The target is a probable nicotinate-nucleotide adenylyltransferase from Clostridium acetobutylicum, and the binder is a nanobody.

Target sequence: MKKKAIFGGTFNPIHNAHLNIAAKSIEKLQLDELIFVPSGNPPHKSEKGIAPAELRYEMVKEAIKDNCKFRIDDYEIKKKGISYTYETLEHFSRSQKDVDWFFIAGLDSLMDLDKWRNVNTILSLCKFIVFNRSGYNKSQVLEQKEYLEKKYINNIVFLDIKPIDISSTIIRQKIRENEYIGDLVPEKIYDIIKKNKLYV

Starting nanobody: QVQLVESGGGLVRTGGSLRLSCAASGSDRRIQRFKWYRQAPGLQREWIATIYINGKILYASSVEGRFTGSRENEETVYLYLNNLEPEDTAVYYCEVSLFGDLENYWGQGTQVTVSS

This is the structural model for those sequences.
Amino acid sequence: MKKKAIFGGTFNPIHNAHLNIAAKSIEKLQLDELIFVPSGNPPHKSEKGIAPAELRYEMVKEAIKDNCKFRIDDYEIKKKGISYTYETLEHFSRSQKDVDWFFIAGLDSLMDLDKWRNVNTILSLCKFIVFNRSGYNKSQVLEQKEYLEKKYINNIVFLDIKPIDISSTIIRQKIRENEYIGDLVPEKIYDIIKKNKLYV
Amino acid sequence: QVQLVESGGGLVRTGGSLRLSCAASGSDRRIQRFKWYRQAPGLQREWIATIYINGKILYASSVEGRFTGSRENEETVYLYLNNLEPEDTAVYYCEVSLFGDLENYWGQGTQVTVSS
């Protein structure tokens, strides 16, 4: 029996808080594998500050290369049009049959889950794992949890992972202001960002 | 605590058939899916099939076409073993996962023995 997680996100860029969540998820869920699934390029080019999907993929690949339980998959990058999480989960479930799936989500995803397409399909195909992050108080989280449990299949599980106060937004802001970010990302990721003049 | 009981194992000749059942009880949560595994002496446990609450069934390539899963209801599933061969001799286990629960629960197993 295999236990695998999908960690979806833009990763713009990937950073040490992402890597901590991934590592703690392997430990707490006893995963055999965790698969990073970077999102594709946005359909509208009006969104400033999003690096090309190919570079975001390269950065994730480099950030995880030394962990034997981490994998990366380009399914959402190769897909034309909008990537919906239920389609991603159906894809992985069909291609890898002897797997119990987990979906690793932050509180932002929990707060928006009722806007996602086919939420009950998602909750039937995996356990939806929510980790803590800064920016939400306990009453906001409790209200959303209760709302979702009344509306959908009750398959949302919270993991208590101590947050690391790093965000991609803070990293992008520091780069724009010519500040050092070496403690926030792996060194190789900083090199890729500088070489490609990302987020300036 | 959820309890699982497998039944329907036994001795059968090559080419024969059996129906295994798995019944779950005592859960305060809905069952997300049942899995069937088997373990022959000295070998690792082998996944055979997954039966989801919505009726979707996945099979291992080693048994596809010979074994068929089905659901009686939310708490009971069957595994039909057809055209059995001596290599199918094993203890057959049922395992469940519950919605909202990170633990998986196992039955004690039922022996299937296929004679020449």

The site on the target includes the stretch from Ser93 to Phe102, the helix and adjoining residues from Thr121 to Lys127, and the segment from Ile153 to Val157, with Met1 and Leu29 alongside. Numbering runs sequentially along each chain, without an antibody scheme.

All structures and outcomes here are computed, from comparisons of predicted interfaces, and none is measured. Each round makes substitutions in the parent, the best design so far.

Problem: What happens on changing the binder's lysine 35 to glutamate, in CDR1?

Solution: The variant is far less likely to bind, by the model, and is dropped. Lys35 forms salt bridges with the target's Asp98 and Asp100, whereas the variant has no reliable placement. A negative charge facing these aspartates probably turns attraction into repulsion.

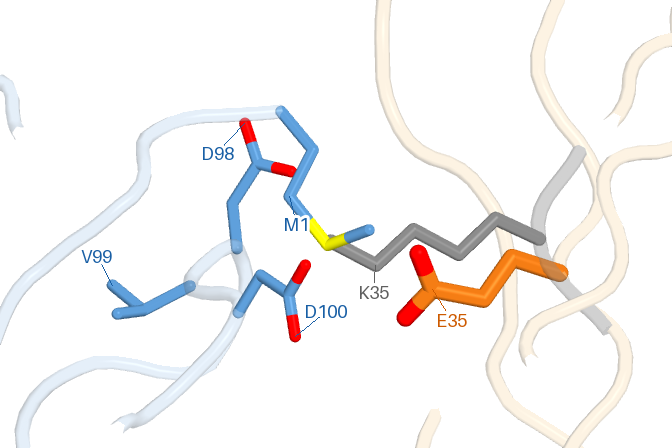
Lysine 35 to glutamate near the target's Asp98 and Asp100, with the old side chain gray, the new one orange and target residues blue. Only one of the repeated predictions is pictured each time, with dashes for its possible hydrogen bonds; only those that persist from model to model count as bonds in the text.

Problem: How does the binder fare with arginine 33 to asparagine in CDR1 and glycine 100 to asparagine in CDR3?

Solution: It is expected to be a much weaker binder, so the parent stays. Arg33 pairs with the target's Asp100, and the backbone of Gly100 hydrogen-bonds to the target's Asn154 and Asn155. The model cannot settle the variant on the target. Lost charge or lost backbone freedom could be responsible.

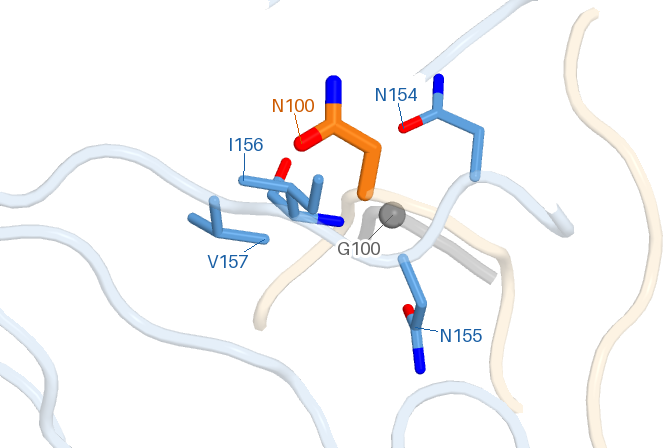
Glycine 100 to asparagine, beside the target's Asn154 and Asn155.

Problem: What follows from leucine 98 to glutamine and leucine 102 to arginine, both in CDR3?

Solution: By the model, binding becomes far less likely, and neither is kept. The backbone of Leu98 hydrogen-bonds to the target's Lys127, while Leu102 rests against its Leu29 and Val157. No dependable complex emerges. Arginine seems ill suited to that hydrophobic patch, though glutamine may also contribute.

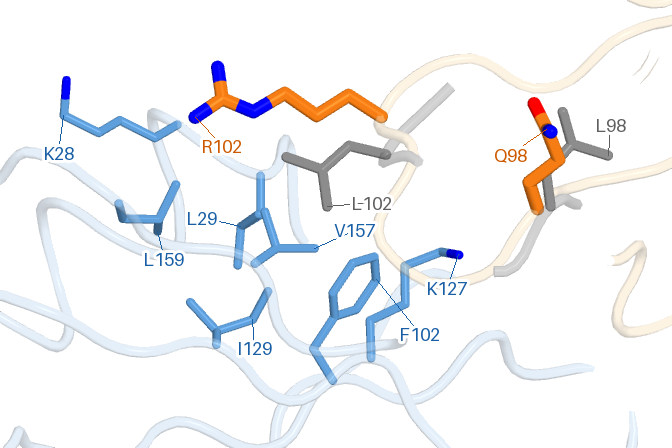
Leucine 98 to glutamine and leucine 102 to arginine, overlaid on the parent's pose near the target's Leu29, Lys127 and Val157.

Problem: What about asparagine 54 to histidine in CDR2, with glutamate 103 to asparagine in CDR3?

Solution: This design is more likely to bind, by the model, and becomes the parent. Neither original residue has a consistent contact. His54 now brushes the target's Ser124, and Asn103 still has no regular partner. The added touch or the removed negative charge might help, but their effects cannot be separated.

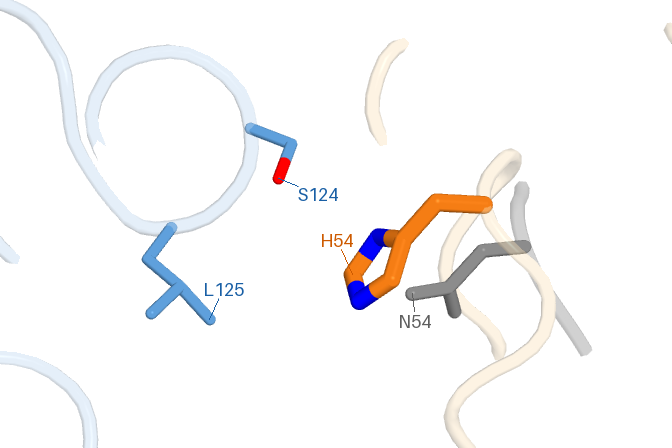
Asparagine 54 to histidine, near the target's Ser124 and Leu125.

Problem: Does changing lysine 56 to leucine, in CDR2, make a difference?

Solution: The result is expected to be a much stronger binder and is carried forward. Lys56 hydrogen-bonds to the target's Ser93, while Leu56 only grazes Ser93, Arg94 and Leu125. Such light contact hardly explains the gain. Possibly it helps to remove a positive charge near Arg94 and offer Leu125 a nonpolar neighbor.

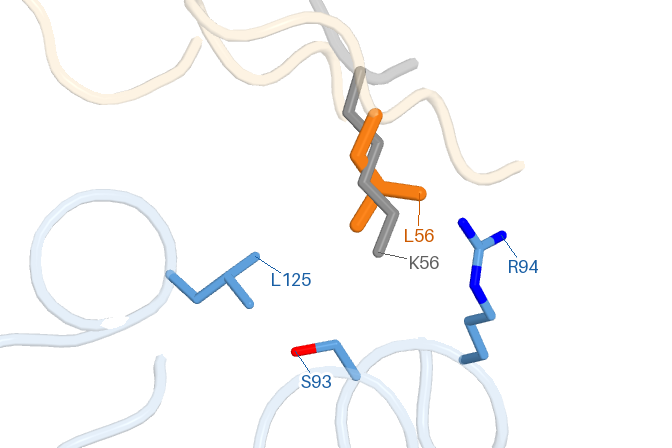
Lysine 56 to leucine, with the target's Ser93, Arg94 and Leu125.

Problem: What is the effect of arginine 33 to leucine, in CDR1?

Solution: A weaker binder is expected, and Arg33 stays. Its salt bridge with the target's Asp100 disappears, and leucine finds no lasting contact. The binder's Lys35 also loses its bridge to Asp98, and its Ser97 loses a hydrogen bond to Lys127, suggesting that the arginine steadies neighboring interactions.

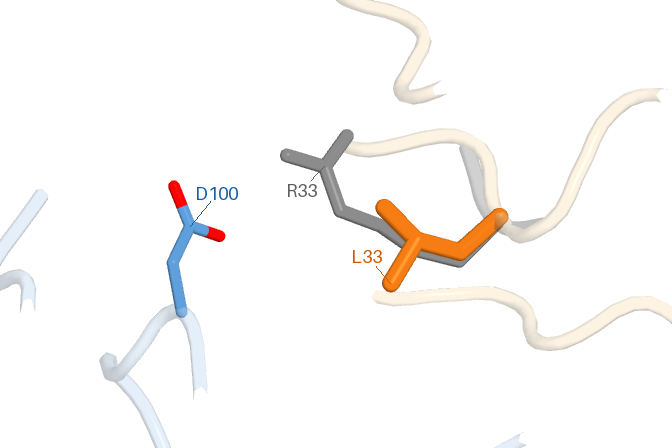
Arginine 33 to leucine, near the target's Asp100.

Problem: How does leucine 58 to isoleucine, in CDR2, compare with the parent?

Solution: The model makes it far less likely to bind, and it is set aside. Both residues lie against the target's Lys97, so the contacts do not explain the difference. Isoleucine branches closer to the backbone, which may fit this position poorly.

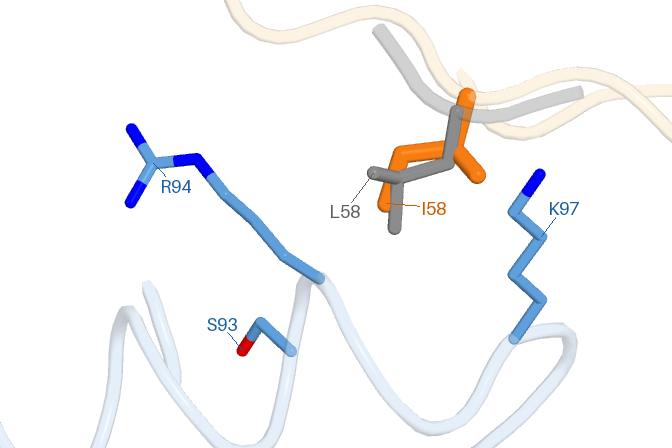
Leucine 58 to isoleucine, beside the target's Ser93, Arg94 and Lys97.

Problem: What comes of leucine 56 to asparagine in CDR2, with leucine 102 to glutamine in CDR3?

Solution: The pair is expected to give a much weaker binder and is discarded. Leu56 lightly meets the target's Ser93, Arg94 and Leu125, and Leu102 covers Leu29 and Val157. With both made polar, the binder's position becomes uncertain. Lost hydrophobic contact at either place is a plausible cause.

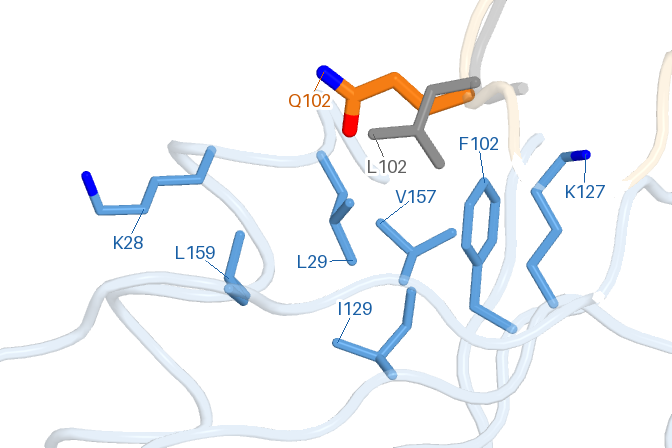
Leucine 102 to glutamine, near the target's Leu29 and Val157.

Problem: Where does tyrosine 52 to serine, in CDR2, leave the design?

Solution: It is less likely to bind, by the model, so tyrosine remains. In this parent, Tyr52 leans on the target's Leu125, whereas serine makes no persistent contact. The small side chain presumably cannot reach the surface that the ring covers.

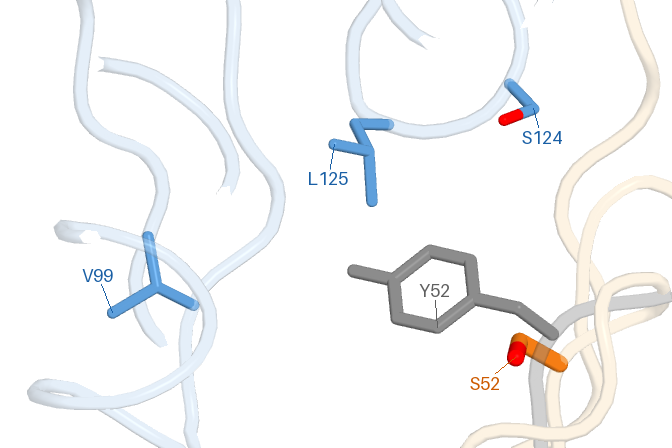
Tyrosine 52 to serine, with the target's Val99, Ser124 and Leu125.

Problem: What does lysine 35 to glutamate do in the current parent?

Solution: Once more the variant is expected to be a far weaker binder and is dropped. Lys35 still bridges the target's Asp98 and Asp100, and glutamate again leaves no trustworthy pose. The substitutions retained elsewhere apparently cannot offset this charge reversal.

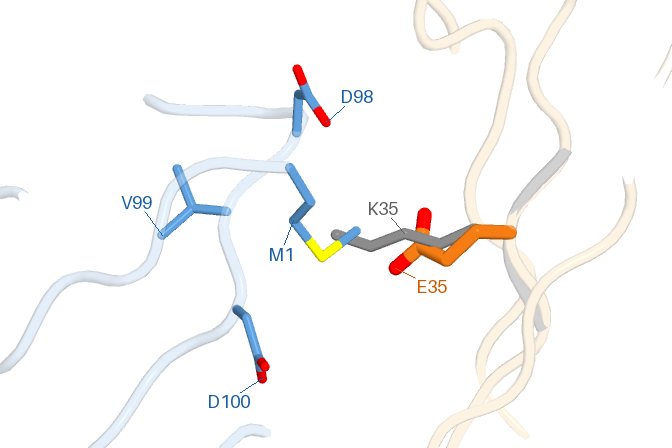
Lysine 35 to glutamate, near the target's Met1, Asp98 and Asp100.

Problem: How does the design respond to glutamine 32 to glutamate, in CDR1?

Solution: Binding is less likely, by the model, and the parent stands. Gln32 hydrogen-bonds to the target's Lys127 and the backbone of Ser124. Glutamate forms a salt bridge with Lys127 and a hydrogen bond with Asn155, but gives up Ser124. The binder's Tyr37 and Asn104 also lose hydrogen bonds to Asp98 and Asp100, respectively. The new charge pair seems not to repay these losses.

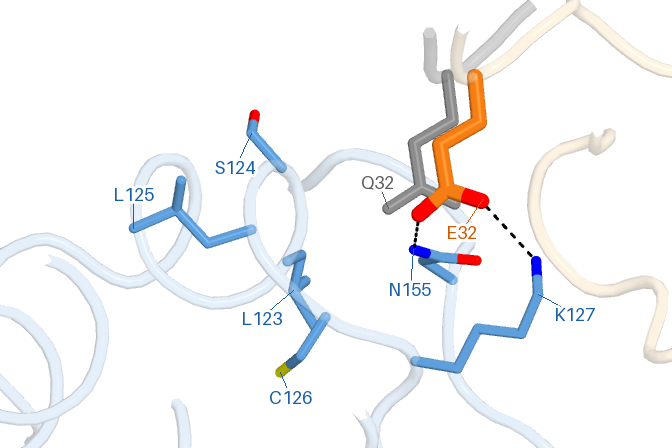
Glutamine 32 to glutamate, among the target's Ser124, Lys127 and Asn155.

Problem: What happens with leucine 58 to threonine, in CDR2?

Solution: A much weaker binder is expected, and Leu58 is retained. Leucine packs against the target's Lys97, which threonine scarcely reaches. Threonine and isoleucine both branch at the first side-chain carbon, so shape may matter here beyond hydrophobicity.

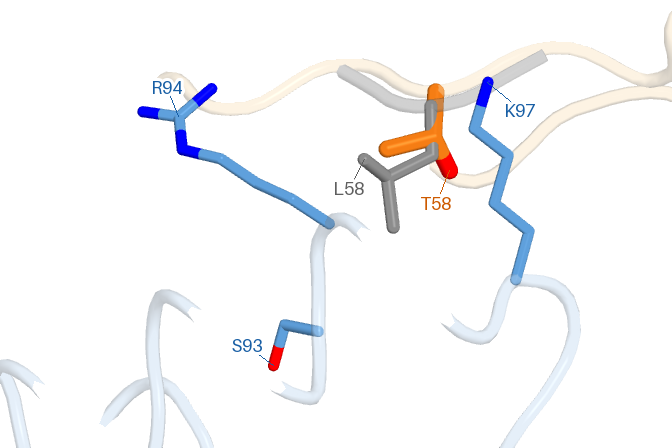
Leucine 58 to threonine, beside the target's Arg94 and Lys97.

Problem: What is the outcome of serine 97 to isoleucine, in CDR3?

Solution: This variant is far less likely to bind, by the model, and goes no further. Ser97 hydrogen-bonds to the target's Lys127, and with isoleucine no convincing arrangement appears. The larger side chain lacks a hydroxyl and may also crowd the lysine.

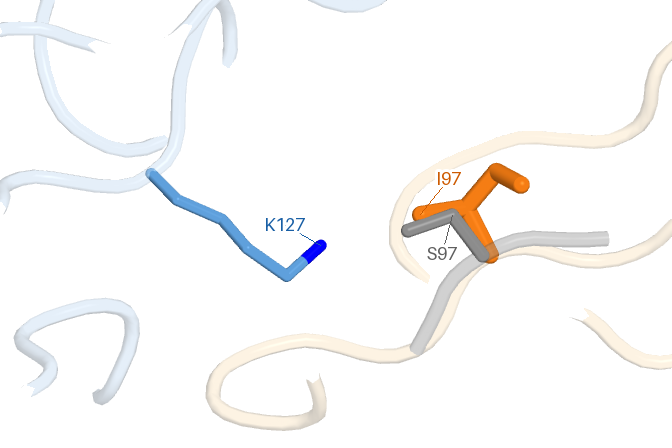
Serine 97 to isoleucine, next to the target's Lys127.

Problem: What results from phenylalanine 99 to leucine, in CDR3?

Solution: The design is expected to be a stronger binder and becomes the parent. Both side chains sit against the target's Ile153 and Asn155. Elsewhere, the binder's Ile53 now packs against Ser124, and the backbone of His54 hydrogen-bonds to that serine. The smaller leucine may let CDR2 settle closer.

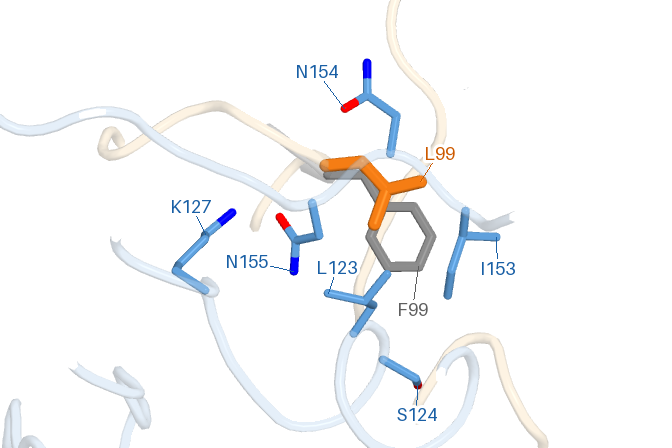
Phenylalanine 99 to leucine, with the target's Ser124, Ile153 and Asn155.

Problem: How do leucine 102 to tryptophan and asparagine 104 to tryptophan fare together in CDR3?

Solution: By the model, the variant is much less likely to bind, and both are dropped. Trp102 keeps leucine's contacts with the target's Leu29 and Val157 and adds Lys127. Trp104 hydrogen-bonds to Asp100, as asparagine does, and packs against it and Lys3. These added contacts leave the outcome unexplained, though either ring might strain the fit.

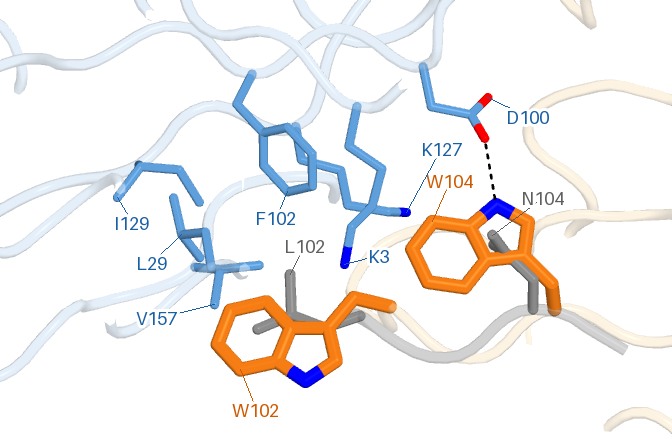
Leucine 102 to tryptophan and asparagine 104 to tryptophan, near the target's Lys3, Leu29, Asp100, Lys127 and Val157.

Problem: What does leucine 99 to proline do in CDR3?

Solution: It is expected to make a far weaker binder, so leucine stays. Packing shifts from the target's Ile153 and Asn155 to Asn154 and Asn155. The binder's Gln32 gains contact with Asn155 but loses its hydrogen bond to Lys127, Gly100 loses its bond to Asn155, and Leu102 leaves Val157. Proline's rigid backbone probably reshapes the loop.

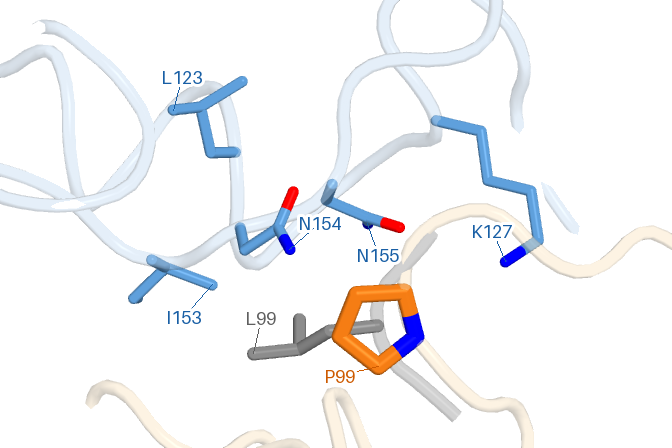
Leucine 99 to proline, beside the target's Ile153, Asn154 and Asn155.

Problem: How does histidine 54 to phenylalanine, in CDR2, turn out?

Solution: It is about as likely to bind, by the model, and the parent is kept. His54 by now packs against the target's Thr121, Ser124 and Leu125 and hydrogen-bonds to Ser124. Phenylalanine loses that bonding and lies against Asn120, Ser124 and Ile153, while the binder's Gly100 regains a backbone hydrogen bond with Asn154. The exchanges appear to balance.

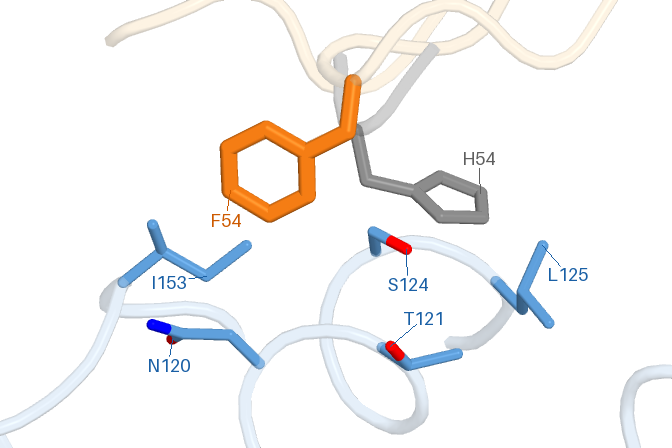
Histidine 54 to phenylalanine, among the target's Asn120, Thr121, Ser124, Leu125 and Ile153.

Problem: What about glycine 100 to glutamate, in CDR3?

Solution: An equally strong binder is expected, roughly, and glycine stays. Glutamate preserves the backbone hydrogen bond to the target's Asn155 and adds packing and hydrogen bonding with Asn154, but approaches Glu149. Repulsion may cancel the benefit. Glycine thus seems dispensable here.

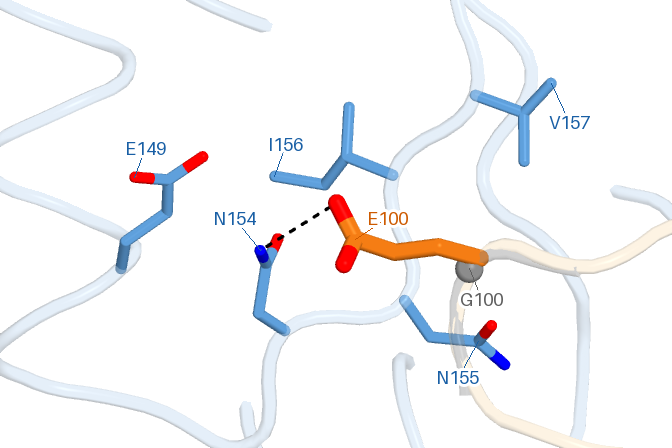
Glycine 100 to glutamate, near the target's Glu149, Asn154 and Asn155.

The best design overall carries asparagine 54 to histidine, lysine 56 to leucine, phenylalanine 99 to leucine and glutamate 103 to asparagine. It has a confidently predicted interface and is expected to be a much stronger binder than the starting nanobody.

Final nanobody: QVQLVESGGGLVRTGGSLRLSCAASGSDRRIQRFKWYRQAPGLQREWIATIYIHGLILYASSVEGRFTGSRENEETVYLYLNNLEPEDTAVYYCEVSLLGDLNNYWGQGTQVTVSS

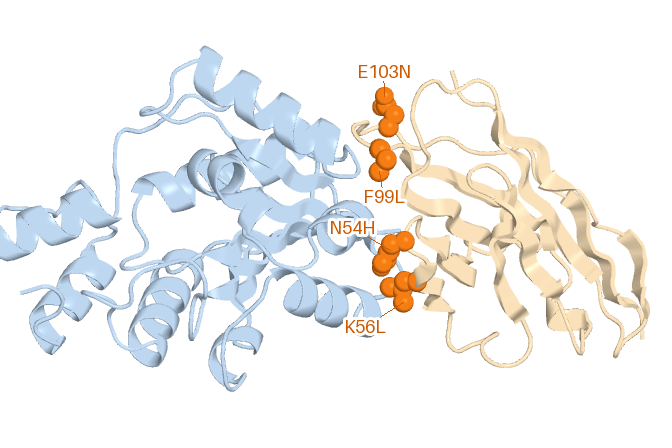
The final complex, with the target pale blue, the binder pale orange and side chains that differ from the start as orange spheres.

The predictions favor positive charges at binder positions 33 and 35, facing the target's Asp98 and Asp100. Around the target's Lys127, they favor neutral hydrogen-bonding side chains, Gln32 and Ser97, alongside backbone bonds from CDR3.

For packing, they favor the binder's Tyr52 against Leu125, Leu58 against Lys97, and Leu99 against Ile153 and Asn155. Leucine is preferred to lysine at position 56. Leu102 appears suited to the target's Leu29 and Val157, although it is never changed alone. Binder position 54 accepts histidine or phenylalanine, and position 100 accepts glycine or glutamate.

In the binder, the predictions argue against glutamate at 32 or 35, an uncharged residue at 33, a small one at 52, early branching at 58, hydrophobic bulk at 97 and proline at 99.